# Designing a minibinder against a Synergistetes phosphatase domain protein

A tyrosine near the C-terminus is the landmark of this site on the tyrosine specific protein phosphatases domain-containing protein from Synergistetes bacterium ADurb.BinA166. It belongs to a largely helical patch of hydrophobic side chains, bordered by basic residues and a short loop. All structures and binding outcomes here come from computation, and none has been measured.

Target sequence: MELALHSTSTADEVCKGLWMGGCPPPDFPVQQHFDCLVLTAREYQVPELFPRVRVVRVALNDDGSPMTKAEAVEAVRAAGRIIRWLNGGLKVLVTCFAGRNRSGLVTALVLCKGMGVSPDLAIGAIRAARGHEAFRNSYFETFLRAYCGRT

Starting binder, 66 residues: MKTKFEKEWEKLKKRFKKELEEFYKSPEYKKAKASGDGGDAAEELFLDLIFDRYQRGVKFLEKVQK

Co-folded model of the target and the binder:
């Protein structure tokens, strides 16, 4: 499923209730479509712009540096929270700036941790929903594969 | 014939797999899992293992990109 956020930006459903997208514009009615919003871009941590939905913050960089341990812990904890929300029937939008890499890492962790799928299958599902340029950060891929432990 | 780098990477992957298998069998993990804290202690142990493996994987990633 696909939802237009902006004339040039979408949110896309990766699996039931789990959506990925770019940062919603301030005037986009997030609460009409989603129960929860996960902000994964460090530079866009403004939950006050979305007062009518439950907001979780995961402040990740996508600047060509390796993940810090704090970032890894935050991403995994957020994935656990998202899994509980999905099991409760809630709809969750996971966003970063472009809706490609940082939101992709958190979404992939949800798929692997919550559904037991392989990293290859999780990345494939994300790319099927968001396009071939999604999930292209090599440090995030390295972490995902270390986390899943199936190499 | 595999390169020296490829041989080292395969050894690292085998070690990751073995460490994970041993972690899930470990008394420390089983005790943490049974503790009744909602899994927090077990997750913390797992993340310590995972982040160490991640850092070793990053070293190999950066060697390939040189």
């Amino acid at each position: 499923m696909e939802l237009a956020l902006h004339s040039t930006s979408t949110a896309d459903e990766v699996c039931k209730g789990l959506w990925m997208g770019g940062c919603p514009p301030p005037d986009f009615p997030v609460q009409q479509h989603f129960d929860c919003l996960v902000l994964t871009a460090r530079e866009y941590q403004v939950p006050e712009l979305f007062p009518r939905v439950r907001v979780v913050r995961v402040a990740l960089n996508d600047d060509g540096s390796p993940m810090t341990k704090a970032e890894a812990v935050e991403a995994v904890r957020a994935a656990g929270r998202i899994i509980r929300w999905l099991n409760g029937g809630l709809k969750v939008l996971v966003t970063c700036f472009a809706g490609r890499n940082r939101s992709g890492l958190v979404t992939a962790l949800v798929l692997c941790k919550g559904m037991g799928v392989s990293p290859d299958l999780a990345i494939g599902a994300i790319r099927a929903a968001r396009g071939h340029e999604a999930f292209r950060n090599s440090y995030f891929e390295t972490f995902l594969r270390a986390y899943c432990g199936r190499t | 014939m595999k390169t020296k780098f490829e041989k080292e990477w395969e050894k690292l992957k085998k070690r990751f797999k073995k460490e994970l298998e041993e972690f899930y069998k470990s008394p420390e993990y089983k005790k943490a899992k049974a503790s009744g804290d909602g899994g927090d202690a077990a997750e913390e142990l797992f993340l310590d293992l995972i982040f160490d493996r991640y850092q070793r994987g990053v070293k190999f990633l950066e060697k390939v990109q040189k």

The binder starts with its third helix across the site. Its Phe46 and Ile50 rest against that tyrosine, target Tyr147, while Leu47 covers target Val73 and Val76. Binder Asp48 forms a salt bridge with target Lys69, and binder Tyr54 hydrogen-bonds to the backbone of target Met67. Every substitution below is in the binder, and each trial is compared with the working design, the best so far.

## 1. Glu43→Lys

Glu43→Lys is predicted to impair binding. The glutamate, in helix 3, only grazes target Val76 and Lys113, yet with lysine the binder cannot be placed reliably. Repulsion between the new positive charge and Lys113 is a plausible cause. Glu43 stays.

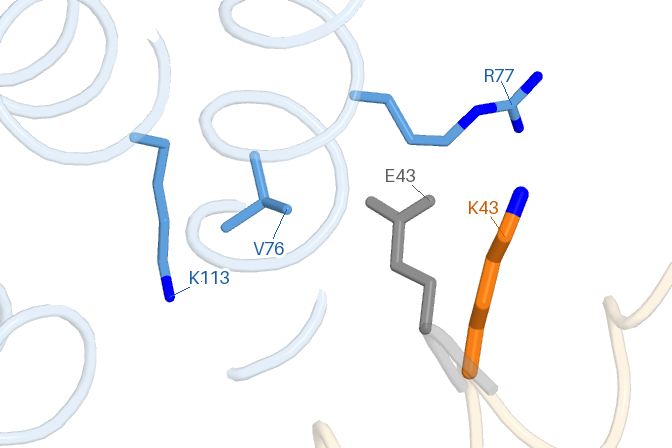
Glu43→Lys beside target Val76, Arg77 and Lys113, with the old side chain gray, the new one orange and target residues blue. Throughout, dashed lines are the polar contacts of just the one model drawn; the text follows the consensus of the predictions, so the two can differ.

## 2. Lys13→Gln and Arg53→Ser

Lys13→Gln with Arg53→Ser leaves predicted affinity essentially unchanged. Position 13, in helix 1, makes no consistent target contact with either side chain. Arg53, in helix 3, merely brushes target Ala146 and Gly149, so serine has little to lose. Neither substitution is kept.

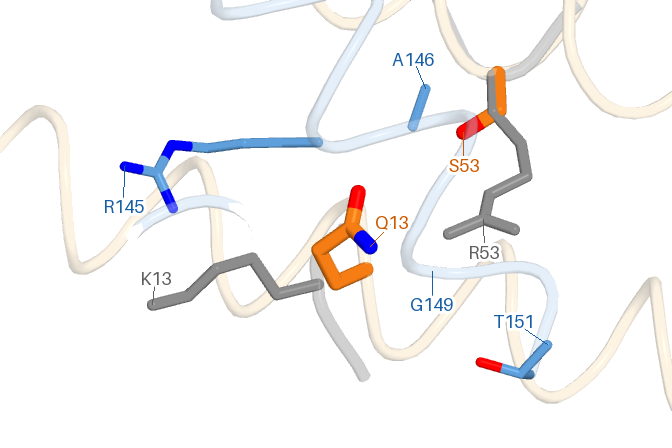
Arg53→Ser and Lys13→Gln, shown with target Arg145, Ala146, Gly149 and Thr151.

## 3. Gly57→Thr

Gly57→Thr is expected to help. Glycine at this helix 3 position hardly reaches target Thr142, whereas threonine sits against it, probably filling empty space. Binder Leu47 also gains contact with target Phe143, although binder Leu61 leaves target Ser138 and Tyr139. Thr57 enters the working design.

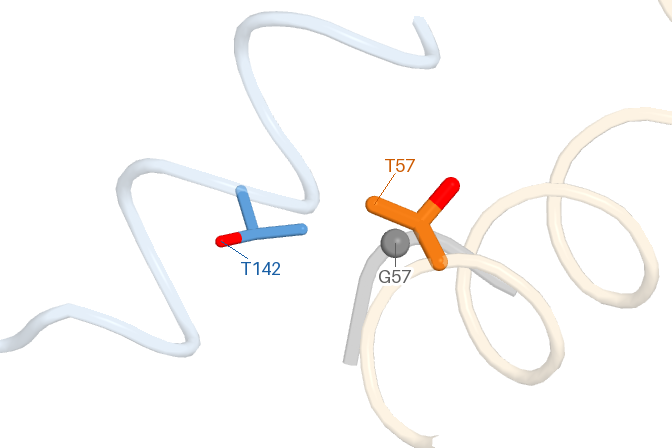
Gly57→Thr next to target Thr142.

## 4. Phe46→Met and Ile50→Val

With Phe46→Met and Ile50→Val, predicted affinity increases sharply. Met46 retains the contact with target Tyr147 and extends to Arg150. Val50 keeps target Ala146 and Tyr147 and adds Phe143. From helix 1, binder Tyr24 gains a hydrogen bond to the Arg150 backbone.

In exchange, binder Glu43 loses a hydrogen bond to Tyr147, and Leu47 loses target Val73 and Phe143. The flexible methionine and smaller valine may let the helices settle closer, but their contributions cannot be separated. Both are carried forward.

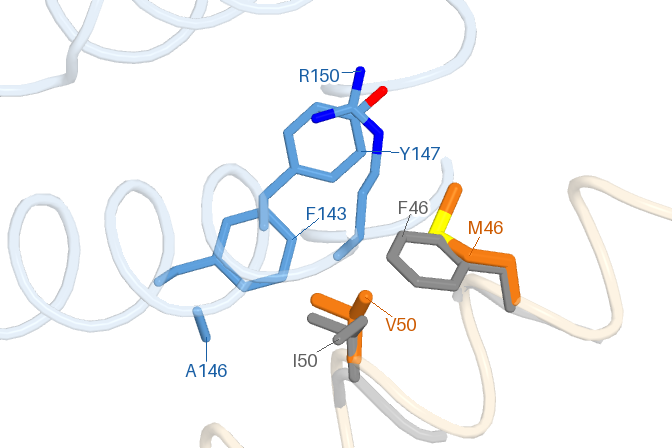
Ile50→Val and Phe46→Met with target Phe143, Ala146, Tyr147 and Arg150.

## 5. Tyr24→Gln, Phe51→Tyr, Tyr54→Trp and Thr57→Tyr

Together, Tyr24→Gln, Phe51→Tyr, Tyr54→Trp and Thr57→Tyr are predicted to impair binding severely, and no dependable complex emerges. Tyr24 supplied the bond to target Arg150. Phe51 lay along target Met67, Thr68, Lys69 and Ala72, Tyr54 against Met67, Thr142 and Phe143, and Thr57 against Thr142. Enlarging three neighboring side chains may crowd the interface, though no single culprit can be named. All four are discarded.

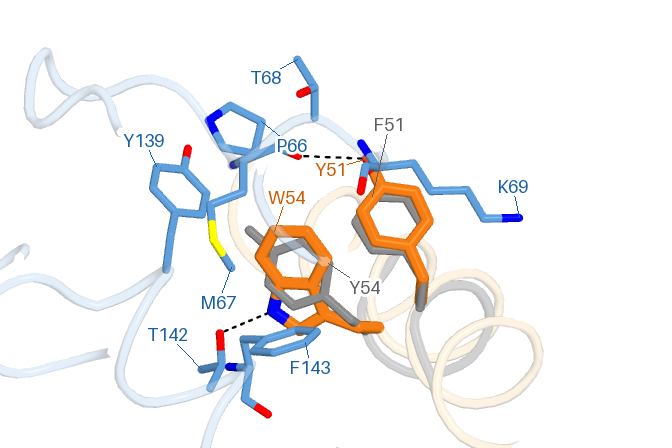
Tyr54→Trp and Phe51→Tyr among target Pro66, Met67, Thr68, Lys69, Tyr139, Thr142 and Phe143.

## 6. Leu47→Ala and Arg53→Tyr

Leu47→Ala plus Arg53→Tyr is expected to hurt badly. Leucine spanned target Val76 and Tyr147, while alanine meets Val73 and Val76 only. Tyr53 lies against target Ala146, where arginine had skimmed Gly149 and Arg150.

Binder Asp40 gains a salt bridge to target Arg84 and Glu43 regains its bond to Tyr147, but the Tyr24 bond to Arg150 disappears. Reduced hydrophobic burial at 47 is a reasonable suspect, though the tyrosine may share the blame. The pair is dropped.

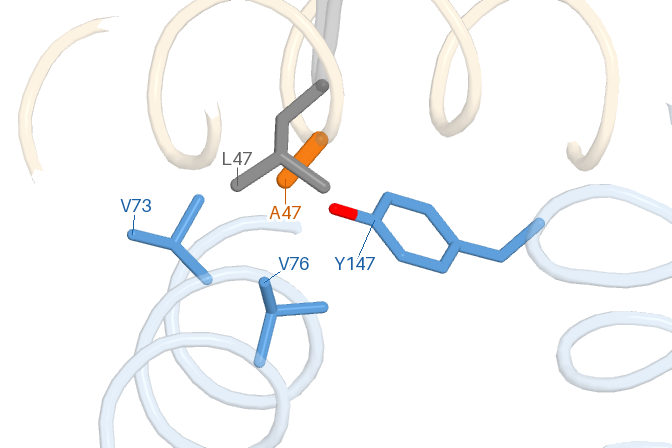
Leu47→Ala facing target Val73, Val76 and Tyr147.

## 7. Leu20→Arg, Glu43→Phe, Leu47→Gln and Asp48→Gln

Predicted affinity decreases steeply with Leu20→Arg, Glu43→Phe, Leu47→Gln and Asp48→Gln, and the binder's position becomes uncertain. The acids at 43 and 48 had formed salt bridges with target Lys113 and Lys69, and neither replacement is charged. Leu20, in helix 1, leaned on target Arg150, where another arginine could be repelled. Glutamine at 47 offers a polar group to a hydrophobic patch. Any of these could matter, and none is retained.

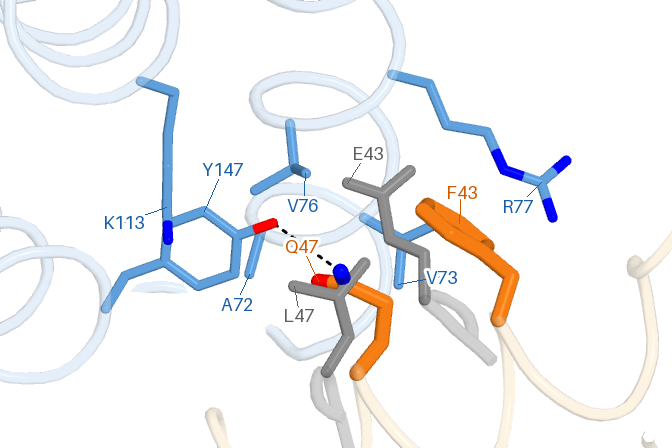
Leu47→Gln and Glu43→Phe with target Ala72, Val73, Val76, Arg77, Lys113 and Tyr147.

## 8. Glu44→Leu and Phe51→Ile

Combining Glu44→Leu and Phe51→Ile is predicted to impair binding greatly, leaving no trustworthy bound model. Leucine cannot replace the salt bridge from Glu44 to target Arg77. Isoleucine may also cover the target stretch from Met67 to Ala72 less well than a flat ring. Which matters more is unresolved, and the working design stands.

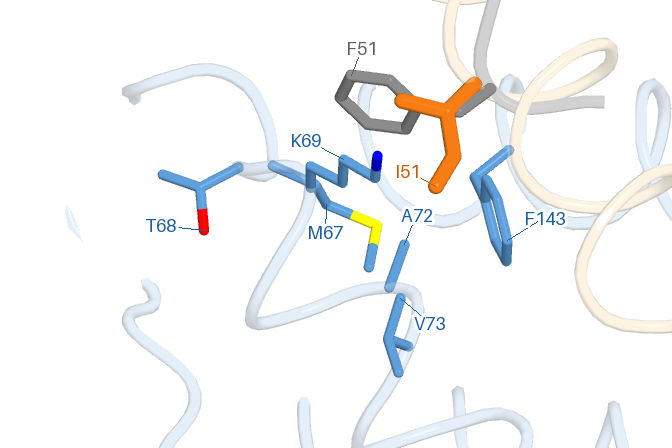
Phe51→Ile near target Met67, Thr68, Lys69, Ala72, Val73 and Phe143.

## 9. Arg53→Tyr and Tyr54→Ser

Arg53→Tyr and Tyr54→Ser are expected to hurt considerably, and the model settles on no convincing arrangement. Arg53 was marginal, but Tyr54 hydrogen-bonded to the target Met67 backbone while nestling against Met67, Thr142 and Phe143. Serine is probably too short for either role. However, Tyr53 has now appeared in two poor variants and cannot be cleared. Both substitutions are rejected.

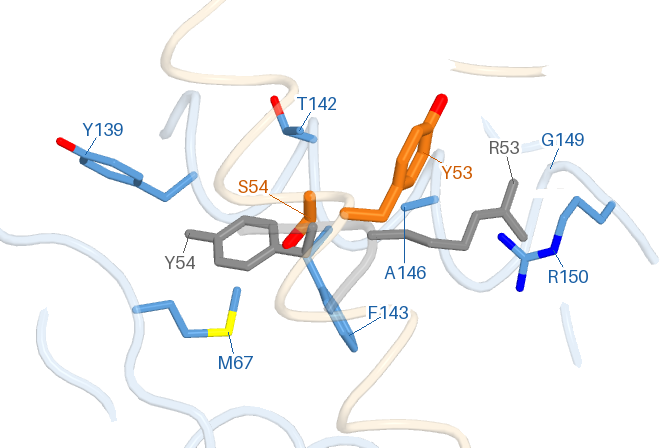
Tyr54→Ser and Arg53→Tyr with target Met67, Tyr139, Thr142, Phe143, Ala146, Gly149 and Arg150.

## 10. Val50→Phe

Val50→Phe alone brings a large decrease in predicted affinity. Valine fitted among target Phe143, Ala146 and Tyr147, whereas phenylalanine keeps only Tyr147. Binder Leu20 and Tyr24 part from target Arg150, and Met46 from Tyr147. New contacts from Leu47 to target Val73 and Phe51 to Phe143 do not compensate. The ring seems too bulky, wedging this side of the binder away. Val50 stays.

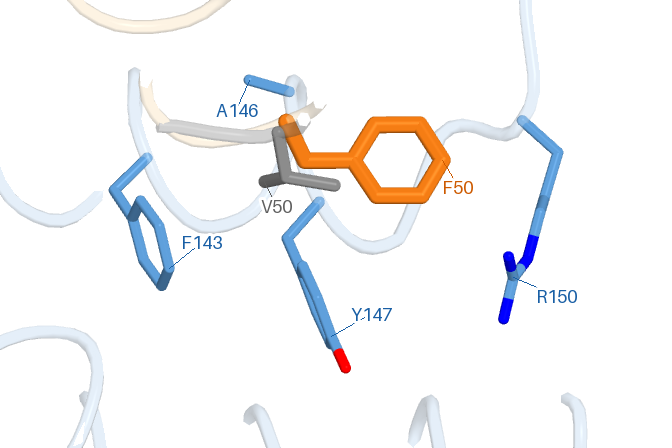
Val50→Phe against target Phe143, Ala146, Tyr147 and Arg150.

## 11. Leu61→Lys

Leu61→Lys is predicted to improve binding. Near the end of helix 3, leucine was scarcely touching target Thr142, and lysine forms a hydrogen bond with it. Binder Leu47 also recovers target Val73. A long side chain with a polar tip appears to suit this edge of the site, and Lys61 is adopted.

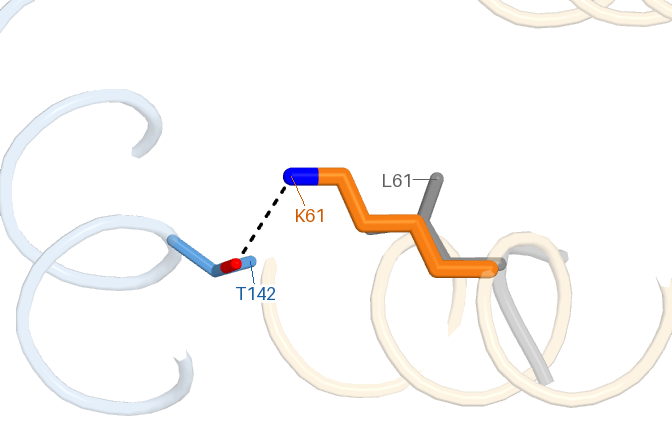
Leu61→Lys beside target Thr142.

## 12. Glu43→Gln

Glu43→Gln is expected to hurt substantially. The salt bridge with target Lys113 gives way to glancing contact with Val76 and Tyr147. Binder Leu20, Tyr24 and Met46 all lose target Arg150, although Leu47 gains Phe143. Glutamine has nearly the same shape as glutamate, so this result, like the earlier lysine, points to a need for negative charge. Glu43 is retained.

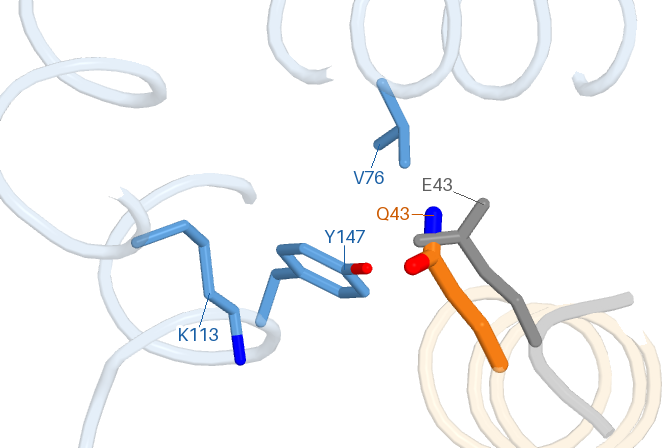
Glu43→Gln with target Val76, Lys113 and Tyr147.

## 13. Lys17→Arg

Lys17→Arg makes no appreciable difference to predicted binding. This helix 1 position has no persistent target contact before or after, and its charge is preserved. Elsewhere, a hydrogen bond from binder Arg53 to the target Gly149 backbone disappears at no evident cost. The working design keeps Lys17.

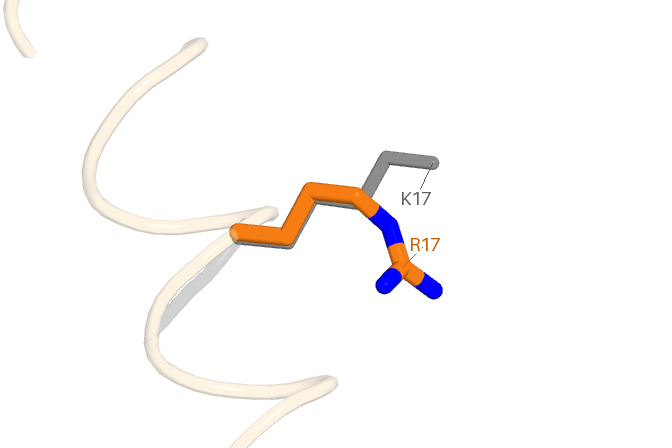
Lys17→Arg, with no target residue near enough to be drawn.

## 14. Val50→Ile, Phe51→His, Arg53→Met and Gln55→Leu

Predicted affinity increases with Val50→Ile, Phe51→His, Arg53→Met and Gln55→Leu. Ile50 keeps target Ala146 and Tyr147 and trades Phe143 for Arg150. His51 stays against target Thr68 and Lys69, gives up Ala72, and hydrogen-bonds to the backbone of Met67 and Lys69, which phenylalanine's ring cannot do.

Met53 relinquishes the bond to target Gly149, and Leu55 lightly touches target Pro66 and Met67, which glutamine did not engage. Binder Asp40 and Glu43 gain a backbone hydrogen bond and a salt bridge, respectively, to target Arg77, while Asp48 adds close contact with Lys69. Histidine is an attractive explanation, but the gain belongs to the group. All four are carried forward.

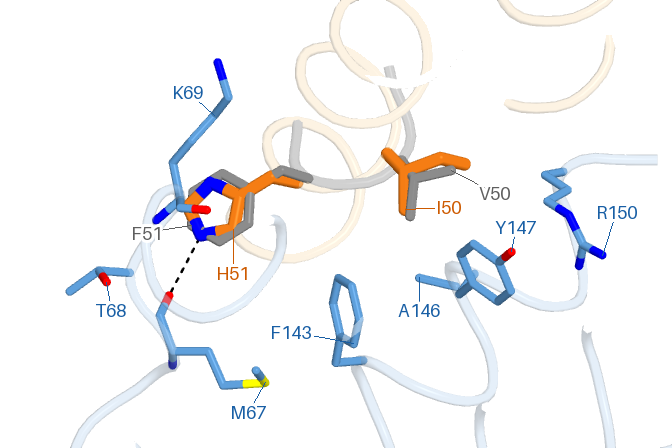
Phe51→His and Val50→Ile with target Met67, Thr68, Lys69, Phe143, Ala146, Tyr147 and Arg150.

## 15. Leu47→Trp and Leu55→Asn

Leu47→Trp with Leu55→Asn is predicted to impair binding heavily, and no credible docking remains. Leu47 sat among target Val73, Val76 and Tyr147, while Leu55 only skirted Pro66 and Met67. An oversized tryptophan in the center is the likelier cause, though it is not tested alone. Both leucines stay.

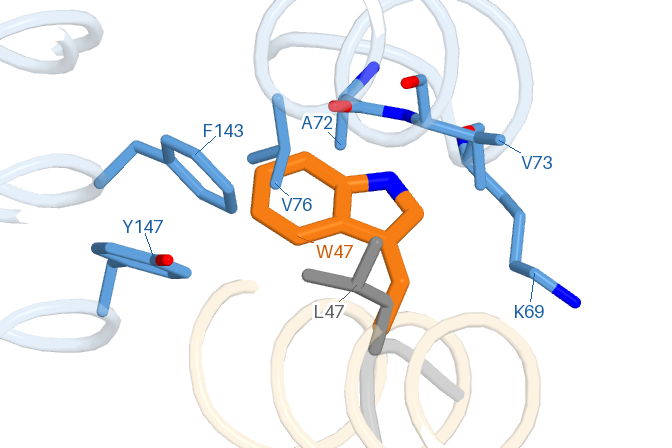
Leu47→Trp, overlaid on the earlier design's pose, with target Lys69, Ala72, Val73, Val76, Phe143 and Tyr147.

## 16. Leu20→Gln and Val58→Leu

Leu20→Gln and Val58→Leu are expected to hurt. In helix 3, Leu58 adds target Pro66 and Thr142 to valine's contact with Tyr139. Gln20, however, no longer holds target Arg150, and Tyr24 loses its bond there too. Releasing helix 1 may outweigh the extra packing, although leucine could itself shift the binder. Neither is kept.

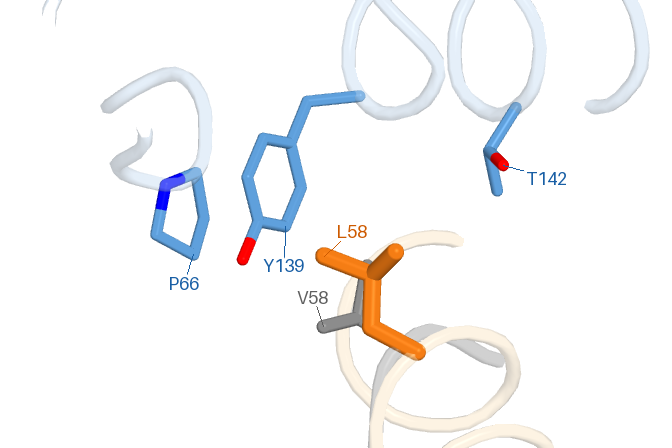
Val58→Leu near target Pro66, Tyr139 and Thr142.

## What this target wants

The best design comes from trial 14. It has a confidently modelled interface and is predicted to bind far better than the start, from which it differs by Phe46→Met, Phe51→His, Arg53→Met, Gln55→Leu, Gly57→Thr and Leu61→Lys.

Final binder: MKTKFEKEWEKLKKRFKKELEEFYKSPEYKKAKASGDGGDAAEELMLDLIHDMYLRTVKFKEKVQK

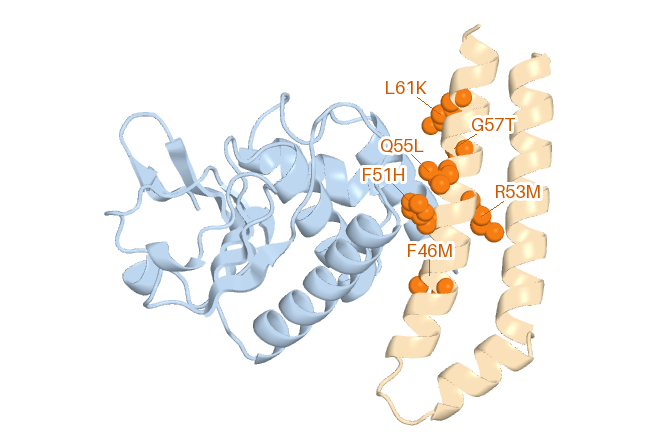
The whole final complex, with the target pale blue, the binder pale orange and side chains that differ from the start as orange spheres.

The predictions favor moderately sized hydrophobic residues at the binder's center: Leu47 against target Val73, Val76 and Tyr147, valine or isoleucine at 50 against Ala146 and Tyr147, and Met46 toward Arg150. They also favor acids facing the basic rim. The evidence is firmest for binder Glu43, near target Lys113 and Arg77, since Glu44 and Asp48 are changed only in combinations.

Along the target loop, the preferred design uses His51 and Tyr54, rings that can both pack and hydrogen-bond to backbone. Binder Thr57 and Lys61 each improve predicted binding and engage target Thr142. Binder Leu20 and Tyr24 appear worth preserving, as predicted affinity falls whenever the Tyr24 bond to target Arg150 is lost.

The predictions argue most directly against phenylalanine at binder position 50 and against neutralizing or reversing the charge at 43. With less certainty, they disfavor a much smaller, larger or polar residue at 47, replacing Tyr54, and tyrosine at 53.